The target is the small ribosomal subunit protein bS20 from Bacteria, with this sequence: MANKKSAIKAIKQSKKRRLRNKSTESRIKTFRKKVWLAIENGDKEAAEKNLFITIKEMDKAVSKGIWNRNEAARKKSRLMKRFNSKFLLGEESKNSTQQIEA
The starting binder is a minibinder of 93 residues: SDEEESDEAYARSMARSVDDPATRRLAVKMYRLIIEIKREIRKKDRKERRELKRELMKLMLQLFELEDDDGDERQYRRLMRRLRRLLRRARRN

Predicted complex (target, then binder):
Amino acid sequence: MANKKSAIKAIKQSKKRRLRNKSTESRIKTFRKKVWLAIENGDKEAAEKNLFITIKEMDKAVSKGIWNRNEAARKKSRLMKRFNSKFLLGEESKNSTQQIEA
Amino acid sequence: SDEEESDEAYARSMARSVDDPATRRLAVKMYRLIIEIKREIRKKDRKERRELKRELMKLMLQLFELEDDDGDERQYRRLMRRLRRLLRRARRN
């Protein structure tokens, strides 16, 4: 009987944590969109700064147990590939294309 | 042509991170459509280029979201139809 009140309180606490976790995931999703948009607009400085911040926020969420580590790693890798392809691969591709075409 | 080869290499690199084979194949096709649309947009005047680029950016963001959220085949096919429609629009004078 005494444990029933503790169980009810634990259920309410668990619900509150889940809502906060979803809010955190949604906020990080918005950060990822901002990084993507900066990349596509060619704003390297903004993309780099926002990418760094976004990666740190995703790592914090994993450390707190809010987010699955493997899923976060996949999303980070995709963002890094997009950044490199826009700003570094383009430069490398331009150089490589000139060398290869000869 | 060299830009096309670079764009194709980029598309293959991005598609490798899509785990499901069916959606991976669709993603590859969609990146190829995006490349074609970009090529057609470059042929347009400044005002039409802005309008078409804005629309393309919307569809590319939706593709990013689908890849990020592991969207299903139906969502990919619907987005691909919109990309094809945009390509047809970009090809008309």

The site lies on two helical stretches of the target. One contributes Lys29, Arg32, Lys33, Trp36, Leu37 and Glu40; the other contributes Arg74, Lys75, Arg78, Leu79, Lys81, Arg82, Ser85 and Leu89. The surface is strongly basic, as befits a protein that binds ribosomal RNA, with a few nonpolar side chains among the charges and Glu40 as its one acidic residue. All structures and binding effects described here are computed; none is measured.

The starting binder meets this surface with its first and third helices and the loops that follow them. On the third helix, Met57, Met60, Leu61 and Phe64 gather around target Trp36, and Phe64 also reaches target Arg32, Leu79 and Arg82. Acidic residues surround this nonpolar group: Glu65 pairs with target Lys33, Glu67 with Arg82, Asp68 with Arg32 and Lys75, Asp69 with Lys29, and Asp70 with Arg74. From the first helix, Tyr10 touches target Ser85 and Met14 touches Arg78, while Ser17, in the loop just after, hydrogen-bonds to Arg78. Each candidate below is an edited copy of the parent, the best design so far, and replaces it only if the score is superior.

The first candidate has phenylalanine in place of Asp19, in the loop after the first helix, and its modelled interaction is weaker than the parent's. Asp19 has no steady target contact in the parent, whereas Phe19 lies against target Arg74 and the whole pose shifts. A likely reason is that the edit gives up a negative charge beside a basic surface, which one new contact doesn't repay. The parent is unchanged.

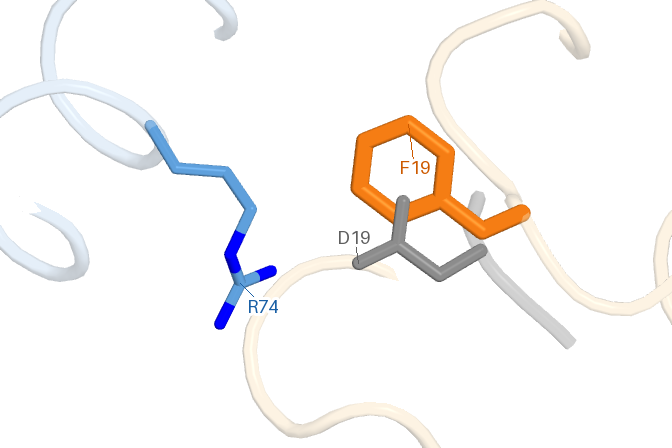
Phenylalanine in place of Asp19, with target Arg74; the old side chain is gray, the new one orange and the target blue. These views use one predicted model apiece and draw its polar contacts as dashes; the text follows the consensus of the predictions, so the two can differ.

With glycine in place of Ser17, in the same loop, the candidate is inferior to the parent by the score. The serine hydrogen-bonds to target Arg78. Glycine still reaches Arg78 through a backbone hydrogen bond, but it has no side chain with which to make any further contact, and that may be what the candidate lacks. The starting design remains the parent.

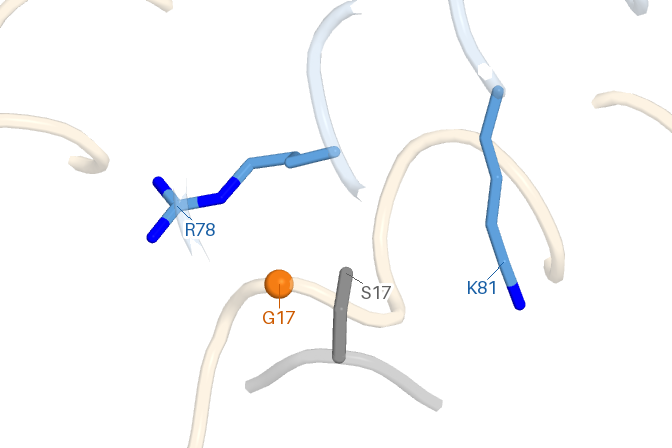
Glycine in place of Ser17, with target Arg78 and Lys81.

The next candidate combines leucine in place of Met60, on the third helix, with tyrosine in place of Asp70, in the loop beyond it. The modelled interaction gets weaker. Leu60 touches target Glu40 instead of Trp36, and Tyr70 trades a salt bridge with target Arg74 for a hydrogen bond and packing there, plus a hydrogen bond to target Glu71. Elsewhere Met57 and Leu61 lose Trp36, Ser17 loses its hydrogen bond, and Lys38 comes close to target Arg82, a like charge. Reduced contact with Trp36 may be part of the cost, but the two edits can't be separated. The parent stays.

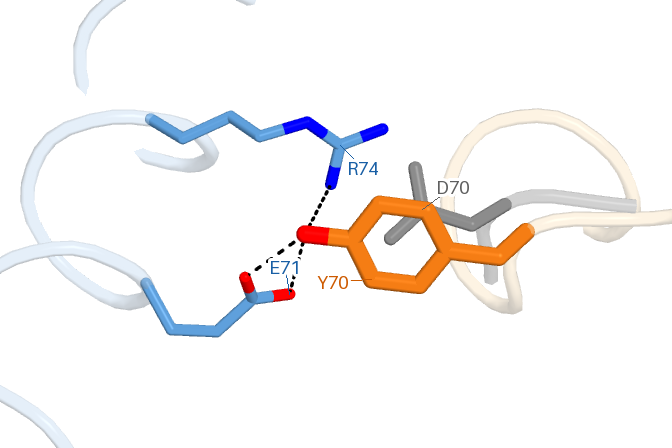
Tyrosine in place of Asp70, with target Glu71 and Arg74.

Valine in place of Ser17 gives a candidate that is superior to the parent by the score. The serine's hydrogen bond to target Arg78 gives way to one from the valine's backbone, and the new side chain packs against target Arg78, Lys81 and Arg82. The pose shifts as well: Asp19 now pairs with target Arg78, Met60 reaches Glu40, the backbone of Asp68 hydrogen-bonds to Arg78, and Phe64 leaves Leu79. Valine's nonpolar bulk probably helps by covering the carbon-rich parts of the long basic side chains. This candidate becomes the parent.

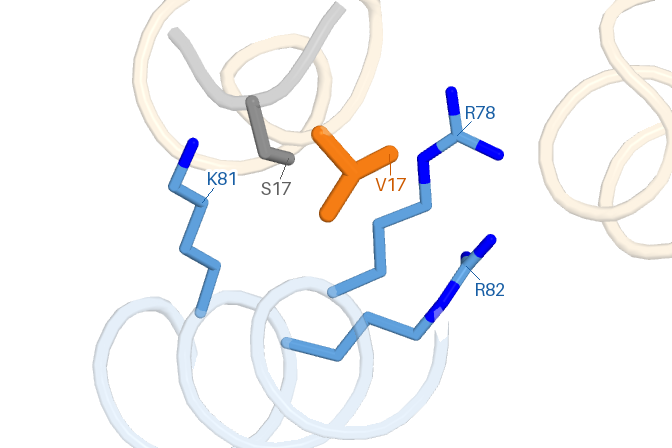
Valine in place of Ser17, with target Arg78, Lys81 and Arg82, the old binder laid onto the new pose.

Two edits come next, tyrosine in place of Ala9 on the first helix and arginine in place of Glu65 on the third, and the modelled interaction gets far weaker. In the parent, Ala9 has no steady target contact, while Glu65 forms a salt bridge with target Lys33. The candidate's predicted pose is too uncertain for its contacts to be read. Arginine would put a positive charge where a negative one met a lysine, a plausible source of trouble, though the share due to Tyr9 is unknown. The parent with Val17 is kept.

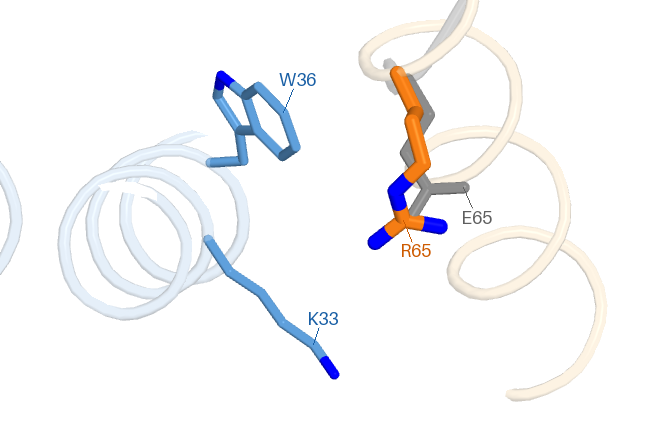
Arginine in place of Glu65, with target Lys33 and Trp36.

Glutamate in place of Asp69, in the loop after the third helix, leaves the score essentially where it was. The aspartate's salt bridge with target Lys29 disappears, and Glu69 has only a marginal contact with target Lys75. The charge is the same and the side chain is longer, so the small effect suggests that this particular pairing adds little to the predicted binding. The edit is not carried forward.

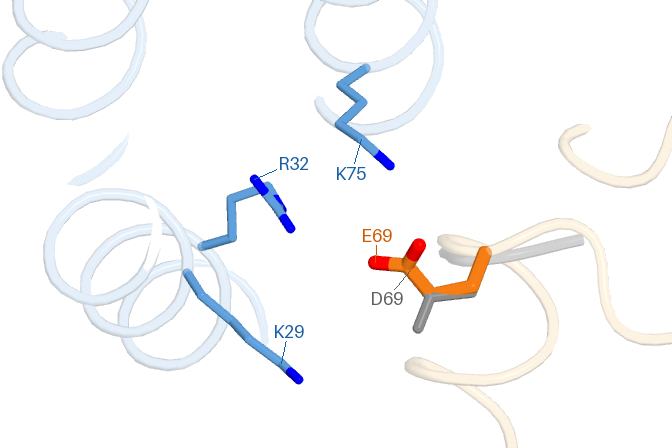
Glutamate in place of Asp69, with target Lys29, Arg32 and Lys75.

A candidate with arginine in place of Asp69 also scores on a par with the parent. This time the charge is reversed. Arg69 makes no steady target contact, the salt bridge with target Lys29 is gone, and Phe64 no longer packs against target Lys33. Since a positive side chain here can presumably turn away from the basic surface, the position looks tolerant. The parent keeps its aspartate.

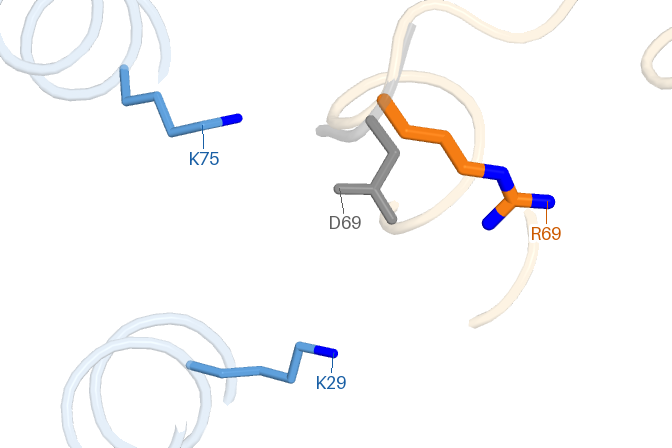
Arginine in place of Asp69, with target Lys29 and Lys75.

On the second helix, asparagine in place of Tyr31 is paired with aspartate in place of Lys38, and the candidate is far inferior by the score. Tyr31 only grazes target Arg82 in the parent, and Asn31 has no steady contact. Lys38 forms a salt bridge with target Glu40, which Asp38, carrying the same charge as the glutamate, cannot do. Phe64 again leaves target Lys33, but the arginine edit at position 69 showed that same loss without a change in score. The lost salt bridge may matter, yet the contacts don't fully explain so large a drop, and neither edit is isolated. The parent stands.

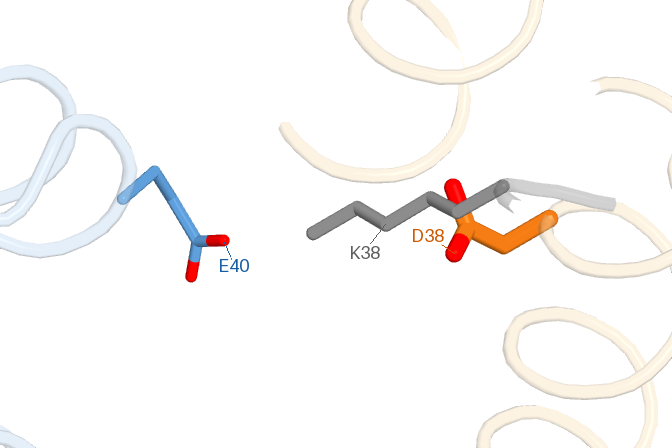
Aspartate in place of Lys38, with target Glu40.

Histidine in place of Met14, on the first helix, and glutamine in place of Val17 are tried together, and the modelled interaction weakens. His14 gains a hydrogen bond and packing with target Arg82, where the methionine had just a marginal contact with Ser85. Gln17 keeps the backbone hydrogen bond and the packing on target Arg78 but gives up Lys81 and Arg82. Three contacts from the third helix also go: Met60 with Glu40, Phe64 with Lys33, and the backbone of Asp68 with Arg78. Glutamine's polarity may suit the packing role less well than valine, but the pair must be judged as a pair. The parent is retained.

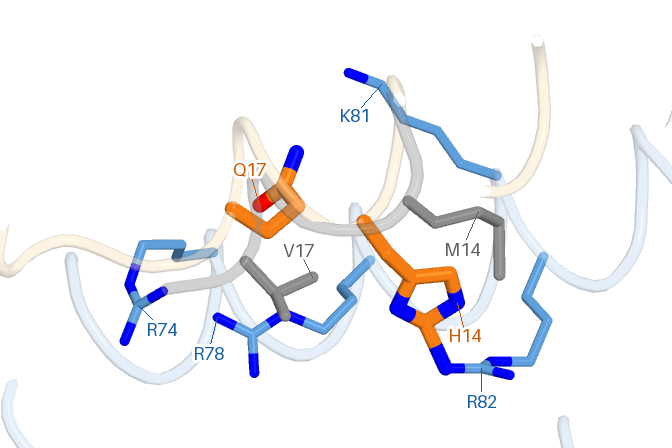
Glutamine in place of Val17 and histidine in place of Met14, with target Arg74, Arg78, Lys81 and Arg82, the old binder laid onto the new pose.

The following candidate has isoleucine in place of Phe64 and lysine in place of Asp70, and it is far inferior to the parent by the score. Phe64 spans target Arg32, Lys33, Trp36 and Arg82, whereas Ile64 keeps only Trp36. Asp70 has salt bridges with target Arg74 and Arg78, and Lys70 is left with a slight contact to Glu71. The pose shifts: Met14 moves onto Trp36, while Met57 leaves it, Val17 loses Arg82, and the backbone of Asp68 loses Lys75. A smaller side chain without an aromatic ring and a reversed charge could each do harm, in proportions the candidate cannot reveal. Neither edit is kept.

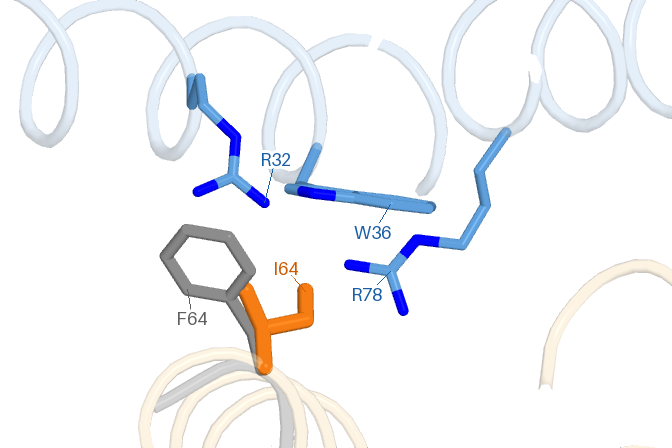
Isoleucine in place of Phe64, with target Arg32, Trp36 and Arg78, the old binder laid onto the new pose.

Tryptophan in place of Arg16, at the end of the first helix, makes the modelled interaction much weaker. The arginine has only marginal contacts with target Lys81, Ser85 and Leu89, and Trp16 has no steady contact at all. Val17 loses its packing on target Arg82, and the backbone of Asp68 loses its hydrogen bond to Arg78. These changes seem too small to account for the size of the drop, so its cause stays open. The parent is unchanged.

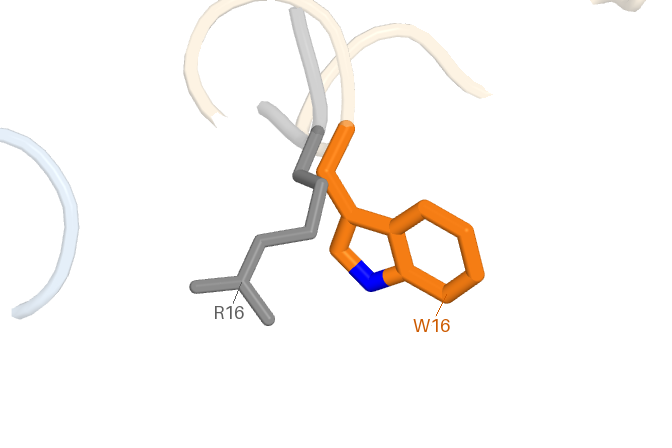
Tryptophan in place of Arg16, the old binder laid onto the new pose, with no target residue near enough to be drawn.

In the next candidate tryptophan stands in place of Phe64, and the score is inferior to the parent's. Trp64 still packs on target Trp36 and Arg82 and adds Glu40, but it no longer touches Arg32 or Lys33. The larger side chain probably fits this spot less well than phenylalanine, even though it is also aromatic. Phe64 stays in the parent.

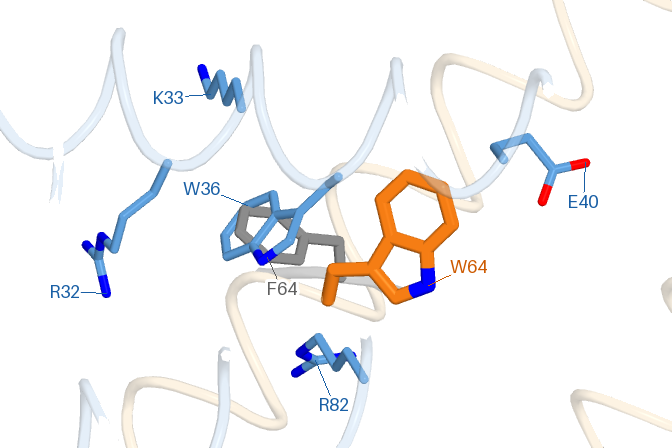
Tryptophan in place of Phe64, with target Arg32, Lys33, Trp36, Glu40 and Arg82.

Lysine in place of Tyr10, on the first helix, and leucine in place of Met57, on the third, together leave the modelled interaction about as strong as before. Neither Tyr10 nor Lys10 has a steady target contact in this pose. Leu57 keeps the packing on target Trp36 and exchanges Glu40 for Leu37. One nonpolar side chain replaces another of similar size at position 57, which fits the lack of change. The edits are not adopted.

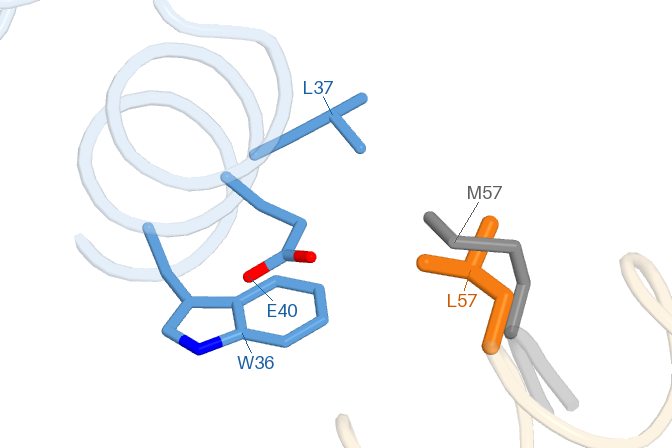
Leucine in place of Met57, with target Trp36, Leu37 and Glu40.

Another pair on the third helix, lysine in place of Met57 and methionine in place of Asp68, yields a candidate that is superior by the score. Lys57 still packs on target Trp36 but leaves Glu40. Asp68 gives up salt bridges with target Arg32 and Lys75 and a backbone hydrogen bond to Lys75; Met68 packs on Arg32, Arg78 and Leu79 and keeps the backbone hydrogen bond to Arg78. Met14 now packs on target Arg82 and hydrogen-bonds to it through its backbone, and Tyr31 hydrogen-bonds to it too. Against that, Val17 loses its backbone hydrogen bond, Met60 leaves Glu40 and Phe64 leaves Lys33. Nonpolar cover from Met68 may outweigh the lost charge pairs, although the gain belongs to the pair. This candidate is the new parent.

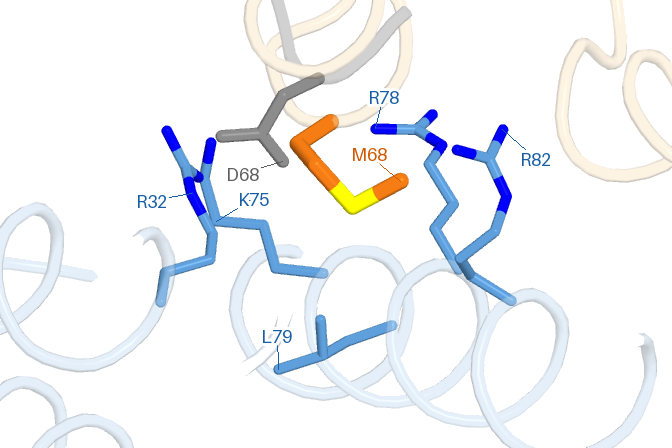
Methionine in place of Asp68, with target Arg32, Lys75, Arg78, Leu79 and Arg82.

Leucine in place of Met14 produces no real change in the modelled interaction. Leu14 retains both the packing on target Arg82 and the backbone hydrogen bond to it, and the only loss is the hydrogen bond between Ser13 and target Ser85. The two side chains are both nonpolar and similar in size, so an even score is unsurprising. The parent keeps Met14.

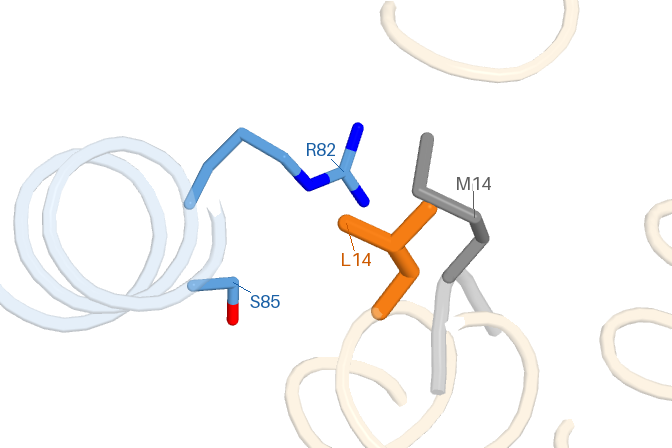
Leucine in place of Met14, with target Arg82 and Ser85.

With serine in place of Lys57, the score again stays level with the parent's. The lysine packs on target Trp36, and the much smaller serine hardly touches it. Met60 also leaves Trp36, and Ser13 loses target Ser85. That so little changes suggests that the lysine side chain contributes little to the predicted binding. Lys57 remains.

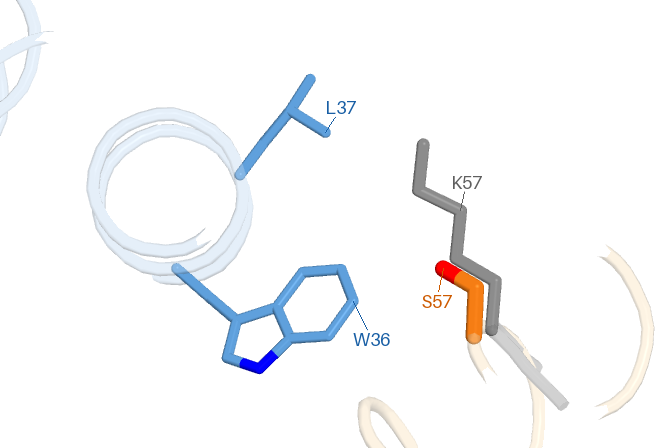
Serine in place of Lys57, with target Trp36 and Leu37.

Leucine in place of Glu65 makes the candidate inferior by the score. In this parent the glutamate forms a salt bridge with target Arg32; Leu65 packs on target Lys29 and Lys33 instead. Packing evidently doesn't make up for the missing negative charge, at least in the model. The parent retains its glutamate.

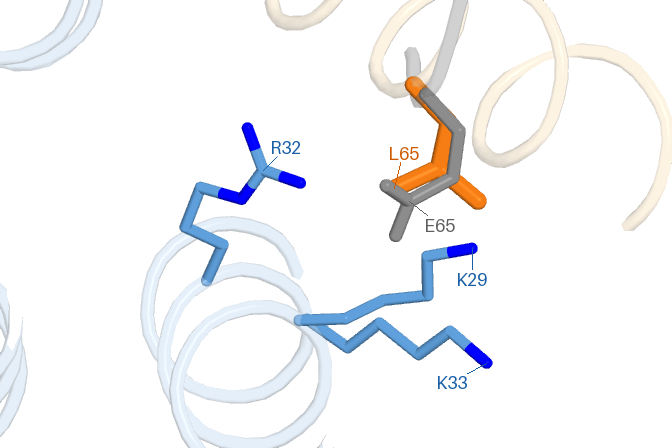
Leucine in place of Glu65, with target Lys29, Arg32 and Lys33.

Leucine in place of Met14 returns, now joined by tyrosine in place of Leu56 on the third helix, and the modelled interaction becomes far weaker. The pose shifts, and Leu14 loses both its contacts with target Arg82. Ser13 loses target Ser85, Val17 loses Lys81 and Asp19 loses Arg78, while Tyr10 gains packing on Arg82 and the backbone of Glu67 gains a hydrogen bond to Arg78. Position 56 has no steady target contact before or after. Because the leucine at 14 is neutral alone, suspicion falls on Tyr56, or on the combination; a larger, more polar side chain may disturb the binder itself. The parent is not replaced.

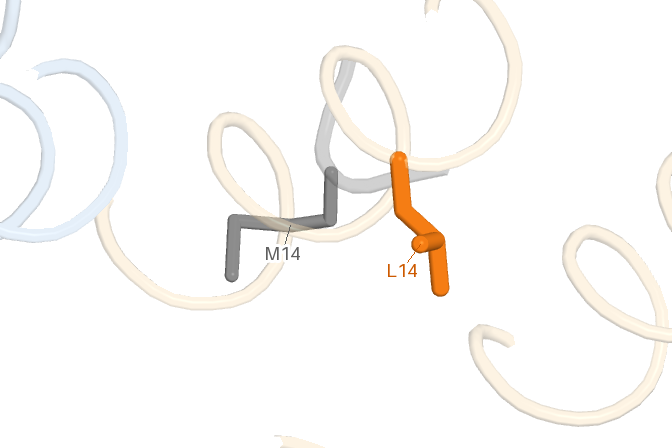
Leucine in place of Met14, the old binder laid onto the new pose, with no target residue near enough to be drawn.

The best design overall is therefore the parent that carries Val17, Lys57 and Met68, and by the score it is far superior to the starting binder: SDEEESDEAYARSMARVVDDPATRRLAVKMYRLIIEIKREIRKKDRKERRELKRELKKLMLQLFELEMDDGDERQYRRLMRRLRRLLRRARRN

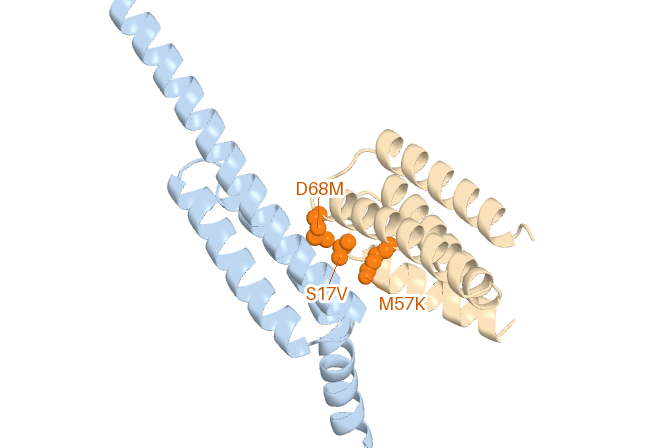
The whole final complex, target pale blue and binder pale orange, with the side chains that differ from the start as orange spheres.

Taken together, the predictions favor a binder that sets a nonpolar core against target Trp36 and surrounds it with negative charge. Phe64 is the center of that core, touching target Arg32, Trp36, Leu79 and Arg82 in the final model. Tryptophan is inferior there, and isoleucine fails in company with Lys70, so a phenylalanine-sized aromatic looks best. Met60 and Leu61 complete the contact with Trp36. Position 57 is permissive, since serine matches lysine there.

Nonpolar side chains also do well over the arginines when they cover the long side chains. At position 17, valine is superior to serine and serine to glycine, while glutamine appears only in a weaker pair. Met68 seems to play a similar part, with the reservation that it arrived together with Lys57. At position 14, methionine and leucine are equivalent on their own.

Acidic side chains are favored where they face the basic residues. Glu65 is the clearest case: leucine weakens the modelled interaction, and arginine belongs to a pair that fails badly. Asp19 is better than phenylalanine, and Asp70 is best left alone, though its replacements were tested only alongside other edits. Position 69 is the exception, accepting glutamate or arginine without a change in score.

What the predictions advise against is removing negative charge at positions 19 and 65, shrinking or enlarging Phe64, and assuming that positions with little target contact are free to change. Tryptophan at 16 is very costly for reasons the contacts don't show, and the pairs that include Tyr56 or Asp38 fare just as poorly.